Side chains at an antibody interface with an S1 domain

A glutamate in a surface loop, met by both antibody chains, marks this site on the S1 motif domain of polyribonucleotide nucleotidyltransferase from Lactococcus lactis subsp. lactis. The binder is an antibody Fv with a heavy chain (HC) and a light chain (LC), each numbered sequentially. All structures and effects on binding here are computed estimates, and none has been measured.

Target sequence: GEIYDAKVVRIESFGAFVNLFGKQDAMVHISEMAWARTENVEDVVKLGDTVKVKIMKIDDKGRVDASMR

Starting design: VH: QVQLVQSGAEVKKPGSSVKVSCKASGYHFEYSETSWVRQAPGQGLEYLGIINIYSGEINYNEKFKGRVTITADKSTSTAYMELSSLRSEDTAVYYCARPDYTKGGKAGGMGVWGQGTMVTVSS VL: DVVMTQSPLSLPVTLGQPASISCRSSQSVLTSNGYNYLYWFQQRPGQSPRRLIYKGSNRDSGVPDRFSGSGSGTDFTLKISRVEAEDVGVYYCMQLLQYPFTFGQGTKLEIK

In silico complex, binder last:
């Protein structure tokens, strides 16, 4: 539930990967990038941007999902 | 290439149900969405609903309230649409569609369409 | 629901001549970020729909440059600069901003 600053380190068609400081990366899915529908990830973010994210979940494989909403 | 392959044509009686499948080829299914659209003979396109496969969130066209159920199975990369309490006016070709994940990510939703599934409702 | 209204509904055109199809939405489809969530589809006889234009004016991969989309907010136009025989079919505009997503009625393009 906490809000973090994170740096966009990789962009995919379905989302962006962001670094949460240190060695932890998280994925922001395209549906979590704004309250309004986002058609393309690059309409909202680009490589190297710092964005504010909230951690949504950590799955069984240790993958971290985050939201920009 | 990315394809959507739908289940075959169906003939149904009024009052029954039909479940149409839409199998995606590709590794982005779990992060994708699938829309359902129908077209009655000689008529225009009509939106039924969409599932966000990543979140599980579903938005239905309320015109079909209570009769349409949309689901997805991540393990088989298959989306489903079920229409219940069938009427003769439900005779249509049913399409699934999803975003086109082309290089650069610039095109939005409904860029890839299935081949269509004819559903005929007759007594 | 956002109502999408196309004009004309029937469009006979002479080969090699231009064609123009209007689409008007009952509410703006322009996002706060400046994107028009307005899409154009072509459906050739007996085929699934094919997307031609995304976000109002962007031509999809493989779509001939004789197709162009323009407009913003509530008023949109699809133009074909020189109609060819393969362009026969029905053209739909669609908004993808507000649920439920909605199509225009379709415009049937025919060679006269």
């Amino acid at each position: 539930g906490e809000i973090y600053d994170a740096k966009v380190v990789r962009i995919e068609s379905f989302g962006a990967f962001v670094n949460l400081f240190g060695k932890q990366d998280a994925m922001v899915h395209i549906s979590e990038m704004a309250w309004a529908r986002t058609e393309n990830v690059e309409d909202v973010v680009k490589l190297g941007d710092t964005v504010k994210v909230k951690i949504m979940k950590i799955d069984d494989k240790g993958r971290v999902d985050a939201s920009m909403r | 290439q990315v394809q959507l392959v739908q289940s075959g044509a169906e003939v149904k009686k009024p009052g029954s149900s039909v479940k149409v499948s839409c199998k995606a080829s590709g590794y982005h299914f779990e992060y994708s969405e699938t829309s359902w659209v129908r077209q009655a003979p000689g008529q225009g396109l009509e939106y039924l609903g969409i599932i966000n496969i990543y979140s599980g969130e579903i938005n239905y066209n309320e015109k079909f309230k209570g009769r349409v159920t949309i689901t997805a199975d991540k393990s088989t990369s298959t989306a489903y649409m079920e229409l219940s309490s069938l009427r003769s006016e439900d005779t249509a070709v049913y399409y699934c569609a999803r975003p086109d994940y082309t290089k650069g990510g610039k095109a939005g939703g409904m860029g890839v369409w299935g081949q269509g599934t004819m559903v005929t409702v007759s007594s | 629901d956002v109502v999408m209204t196309q004009s004309p509904l029937s469009l006979p055109v002479t080969l090699g001549q231009p064609a123009s199809i209007s689409c008007r939405s009952s509410q703006s489809v322009l996002t706060s970020n400046g994107y028009n969530y307005l899409y154009w589809f072509q459906q050739r006889p007996g085929q699934s729909p094919r997307r031609l234009i995304y976000k109002g004016s962007n031509r999809d991969s493989g779509v001939p440059d004789r197709f162009s989309g323009s407009g913003s907010g509530t008023d949109f136009t699809l133009k074909i600069s020189r109609v060819e025989a393969e362009d026969v079919g029905v053209y739909y505009c669609m908004q993808l901003l507000q649920y439920p997503f909605t199509f225009g009625q379709g415009t049937k393009l025919e060679i006269k």

At the start, target E39 meets LC Y37, Y39 and K55 and the backbone of HC G109, while target R37 pairs with HC E33. HC Y31 and Y54 cover a patch around target M27 and H29. Each step makes swaps in the parent, the best design so far.

Step 1. After HC K106T with LC Y37F, the predicted affinity is much lower. In the parent, the HC K106 backbone hydrogen-bonds to target N40, and LC Y37 lies against target R37 and E39, bonding to the R37 backbone. The variant cannot be placed reliably. Phenylalanine's lack of a hydroxyl may matter, but neither swap is tested alone.

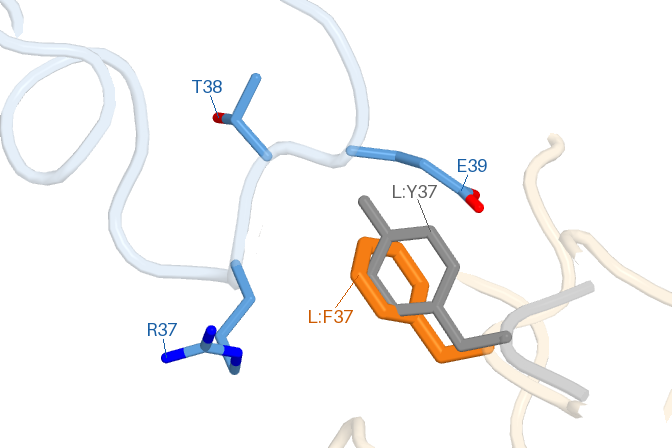
LC Y37F, with the old side chain in gray, the new one in orange, and target R37, T38 and E39 in blue. The close-ups each come from a single predicted structure, whose polar contacts are dashed; the text follows the consensus of the predictions, so the two can differ.

Step 2. My guess from the model is that HC Y54T/G108K greatly weakens binding. HC Y54, in CDR-H2, rests on target strand residues M27, H29 and D65 and hydrogen-bonds to D65, whereas HC G108 only grazes target E39 and N40. No dependable pose emerges, though threonine is probably too short to replace the ring.

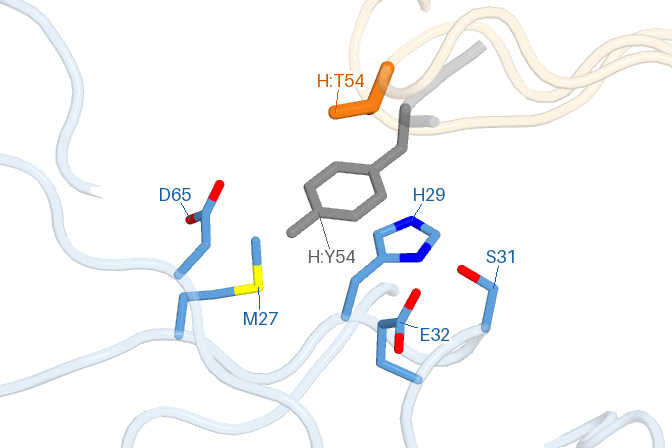
HC Y54T, laid onto the parent's pose, with target M27, H29, S31, E32 and D65.

Step 3. In the presence of HC Y54D and LC L96E, predicted binding appears sharply diminished. Aspartate removes the same ring and brings an acid toward target D65, while glutamate replaces a leucine that brushes target R37 and E39. Charge repulsion is plausible at either spot, but the new contacts are uncertain.

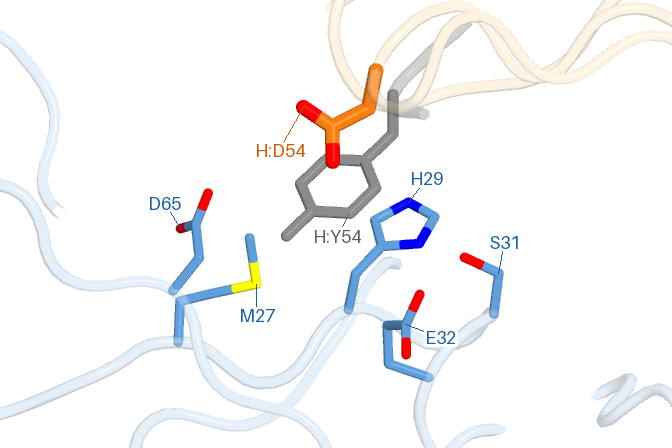
HC Y54D, overlaid on the parent's pose, with target M27, H29, S31, E32 and D65.

Step 4. Once HC G104Y and LC Y35F/Y39H are made, the modelled interaction is severely undermined. Beforehand, HC G104 hardly reaches target E42, LC Y35 leans on target D43, and LC Y39 both touches and hydrogen-bonds to target E39. Histidine may fall short of that glutamate, or the new tyrosine may crowd CDR-H3. Without a trustworthy pose, the cause stays open.

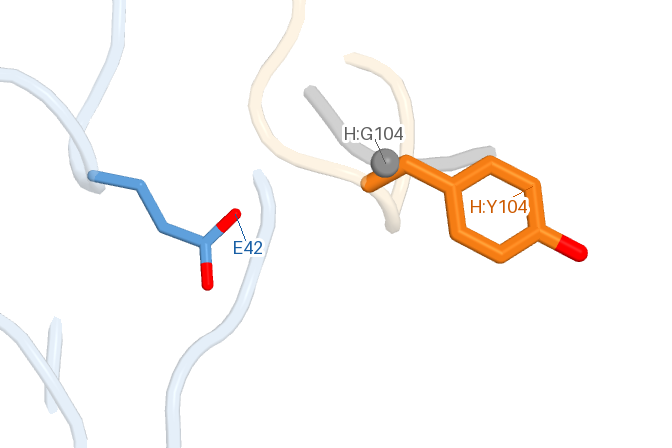
HC G104Y with target E42.

Step 5. HC E33D with LC Y37W appears highly detrimental to predicted binding. Aspartate shortens the side chain that forms a salt bridge with target R37, and tryptophan puts a bulkier ring without a hydroxyl beside that arginine. Either could spoil the fit, although the model settles on no clear arrangement.

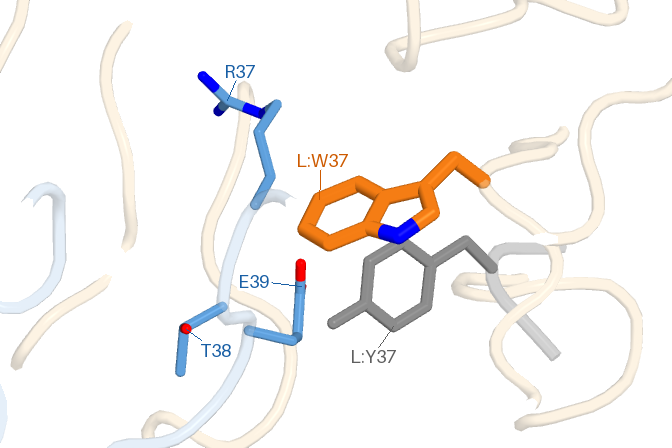
LC Y37W with target R37, T38 and E39.

Step 6. After HC K106Y with LC L96S, the computed affinity is lower. HC K106 bonds to target N40 through its backbone, which tyrosine could also do, and LC L96 only skims target R37 and E39. These contacts do not explain the loss, and the variant's placement is unresolved.

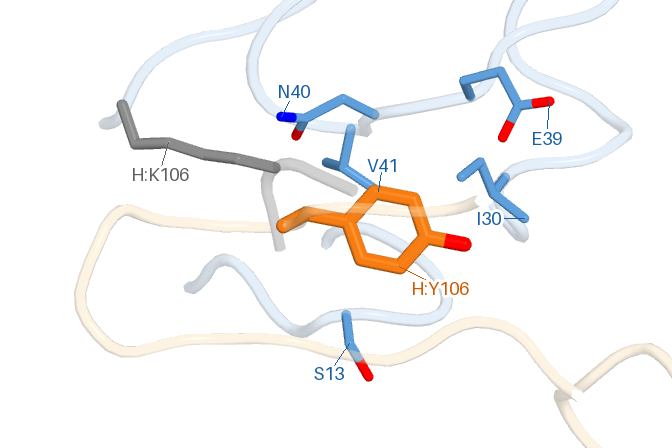
HC K106Y with target S13, I30, E39, N40 and V41.

Step 7. I expect HC E33T/T34S/K106G to weaken binding greatly. Threonine cannot keep the salt bridge from HC E33 to target R37, and glycine may loosen the backbone that meets target N40. HC T34 has no lasting target contact. These are inferences from the parent, since the variant has no reliable pose.

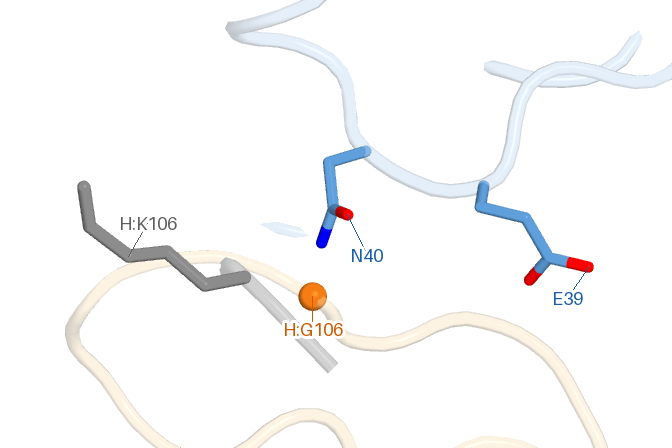
HC K106G, laid onto the parent's pose, with target E39 and N40.

Step 8. In the presence of HC G109V and LC Y39K, predicted binding appears enhanced. HC position 109 trades a backbone hydrogen bond to target E39 for valine packing against target R37. LC K39 forms a salt bridge with target E39 in place of tyrosine's packing and hydrogen bond. Either the added nonpolar surface or the charge pair could help, and both swaps pass into the new parent.

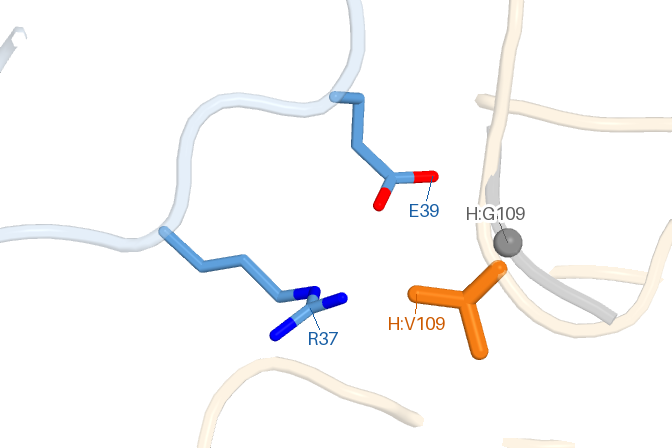
HC G109V with target R37 and E39.

Step 9. Once HC D100E/K106G and LC K39Y are made, the modelled interaction is strongly undermined. The salt bridge to target E39 reverts to a hydrogen bond, and LC K55 gains packing on that glutamate. HC position 100 has no steady target contact either way, and HC G106 keeps a faint touch on target N40 but none on E42. Such modest changes hardly explain the drop, which might instead reflect altered CDR-H3 shape or flexibility.

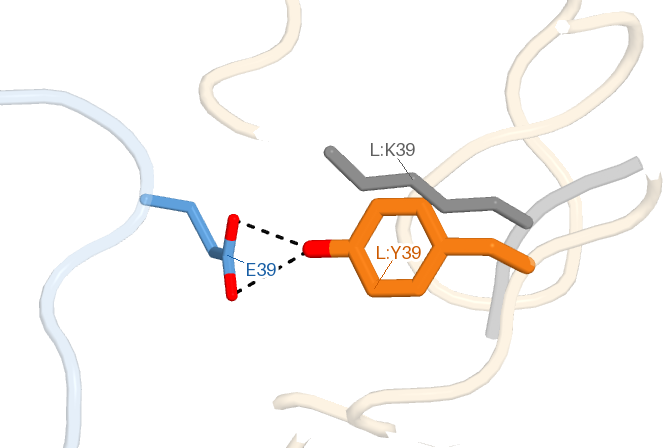
LC K39Y with target E39.

Step 10. HC Y54K/A107H/G108N appears very detrimental to computed binding. Lysine could in principle pair with target D65, but it lacks the flat ring that covers target M27 and H29. The other swaps enlarge small residues that sit lightly against target E39. No convincing pose is available to separate these effects.

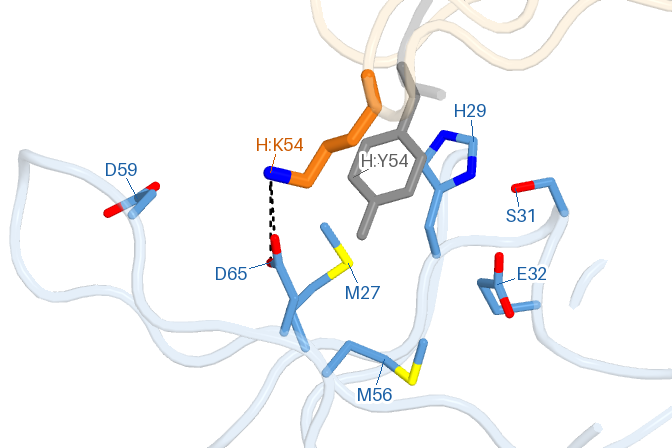
HC Y54K with target M27, H29, S31, E32, M56, D59 and D65.

Step 11. After LC N33L/Y35F/K39Y, the predicted affinity is higher. LC F35 packs against target D43, which the parent's tyrosine only grazes, and LC L33 adds a slight touch there. LC Y39 replaces the salt bridge to target E39 with packing and a hydrogen bond, and the backbones of HC G108 and V109 now bond to that glutamate too. The target loop may simply sit more snugly. This variant becomes the parent, and it shows that LC K39Y, shared with step 9, need not be harmful.

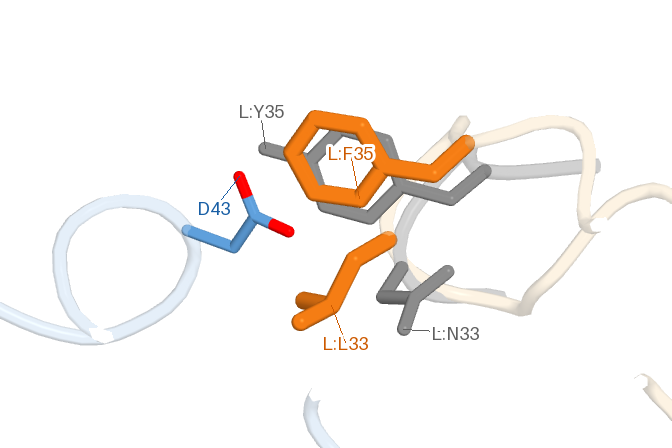
LC Y35F and LC N33L with target D43.

Step 12. My guess from the prediction is that HC Y31H/A107G strengthens binding. Histidine keeps the packing on target F14 and the backbone hydrogen bond to target H29, but gives up tyrosine's packing on target M27, H29 and R63 and its bond to R63. HC G107 still skims target E39 and N40 and no longer reaches S13. The contacts offer no clear reason for the gain. Both swaps are carried forward.

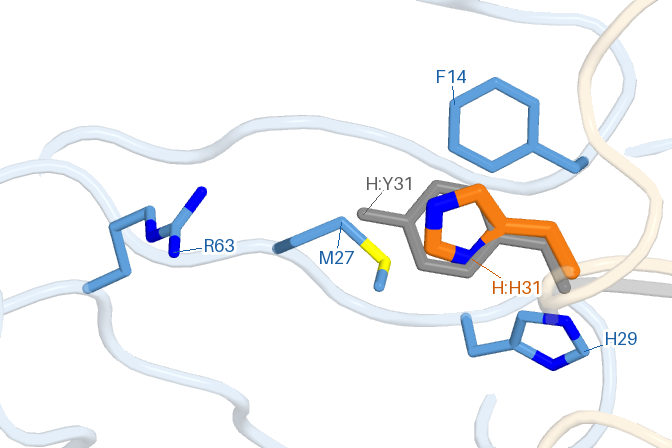
HC Y31H with target F14, M27, H29 and R63.

Step 13. In the presence of HC E33Q and LC Y37H, modelled binding appears greatly diminished. Neutral glutamine scarcely meets target R37, so the salt bridge is gone. LC H37 retains its packing and bonds to target E39, but loses the bond to the target R37 backbone. HC V109 loses its packing on target R37 and its bond to E39, and LC K55 packs on that glutamate while LC L96 ceases to. A looser hold on the arginine is a likely cause.

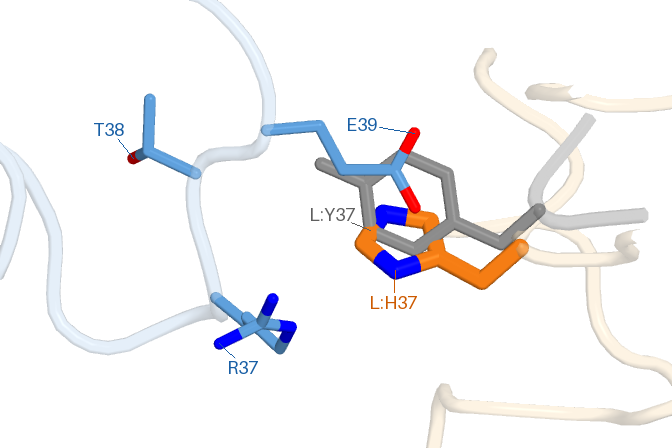
LC Y37H with target R37, T38 and E39.

Step 14. Once HC E33Q/G107Y is made, the predicted interaction is badly undermined. Glutamine now hydrogen-bonds to target R37, still without a charge pair, and HC Y107 merely brushes target N40. Elsewhere, HC Y54 loses its packing on target M27, HC V109 its packing on target R37, and HC G108 its bond to the target E39 backbone. Both lost charge and added bulk may contribute.

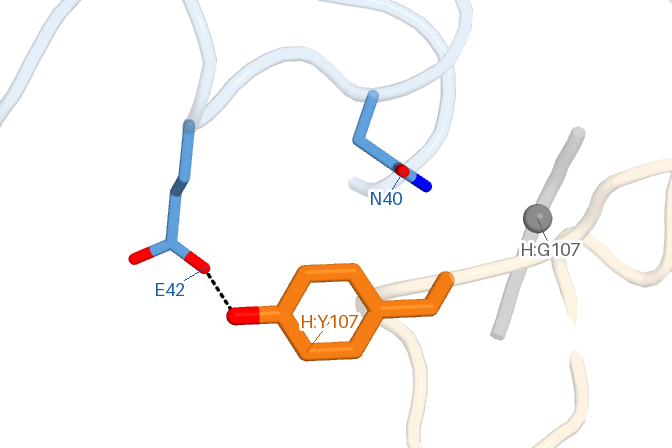
HC G107Y with target N40 and E42.

Step 15. HC Y54Q with LC F35H/K55L appears strongly detrimental to predicted binding. Glutamine removes the ring over the target strands, and histidine alters the packing on target D43. Leucine can supply neither the salt bridge from LC K55 to target D43 nor its hydrogen bond to target N40. Any of these could matter, as the variant's position is uncertain.

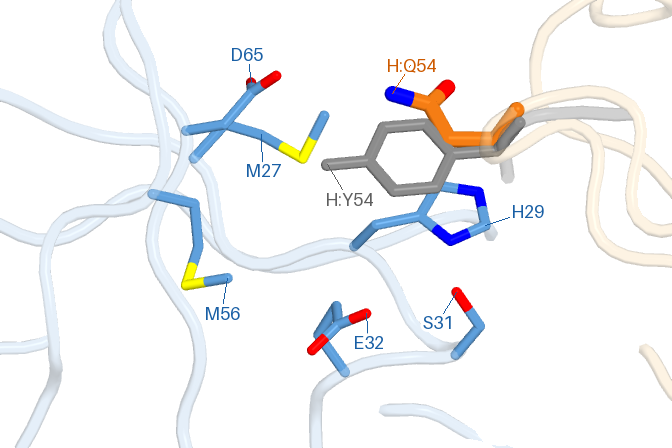
HC Y54Q with target M27, H29, S31, E32, M56 and D65.

The best design is the one from step 12, which is predicted to bind far better than the start. It carries HC Y31H/A107G/G109V and LC N33L/Y35F, with LC position 39 back at tyrosine.

Final design: VH: QVQLVQSGAEVKKPGSSVKVSCKASGYHFEHSETSWVRQAPGQGLEYLGIINIYSGEINYNEKFKGRVTITADKSTSTAYMELSSLRSEDTAVYYCARPDYTKGGKGGVMGVWGQGTMVTVSS VL: DVVMTQSPLSLPVTLGQPASISCRSSQSVLTSLGFNYLYWFQQRPGQSPRRLIYKGSNRDSGVPDRFSGSGSGTDFTLKISRVEAEDVGVYYCMQLLQYPFTFGQGTKLEIK

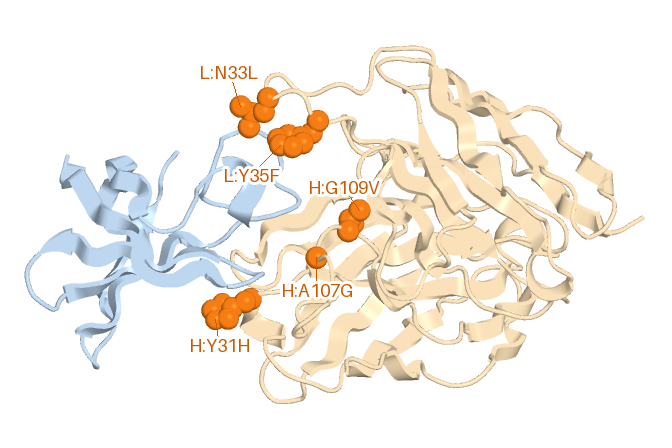
The whole final complex, with the target in pale blue, the binder in pale orange, and side chains that differ from the start as orange spheres.

The predictions favor a binder that encloses target R37 and E39. For the arginine, that means glutamate at HC 33, tyrosine at LC 37 and nonpolar packing from HC V109 and LC F101. For the glutamate, it means CDR-H3 backbone hydrogen bonds, packing from LC L96, and tyrosine or lysine at LC 39. Target D43 is well served by LC K55 and F35. Across the site, the favored design keeps tyrosine at HC 54 over target M27, H29 and D65, sets the rings of HC H28, H31 and Y101 against target F14, and bonds HC N52 to target S31.

The predictions disfavor variants that shorten or neutralize HC E33, replace HC Y54, HC K106 or LC Y37, or put bulky residues at HC 104, 107 or 108. Because every swap comes with others, these preferences rest on combinations and do not establish the effect of any single change.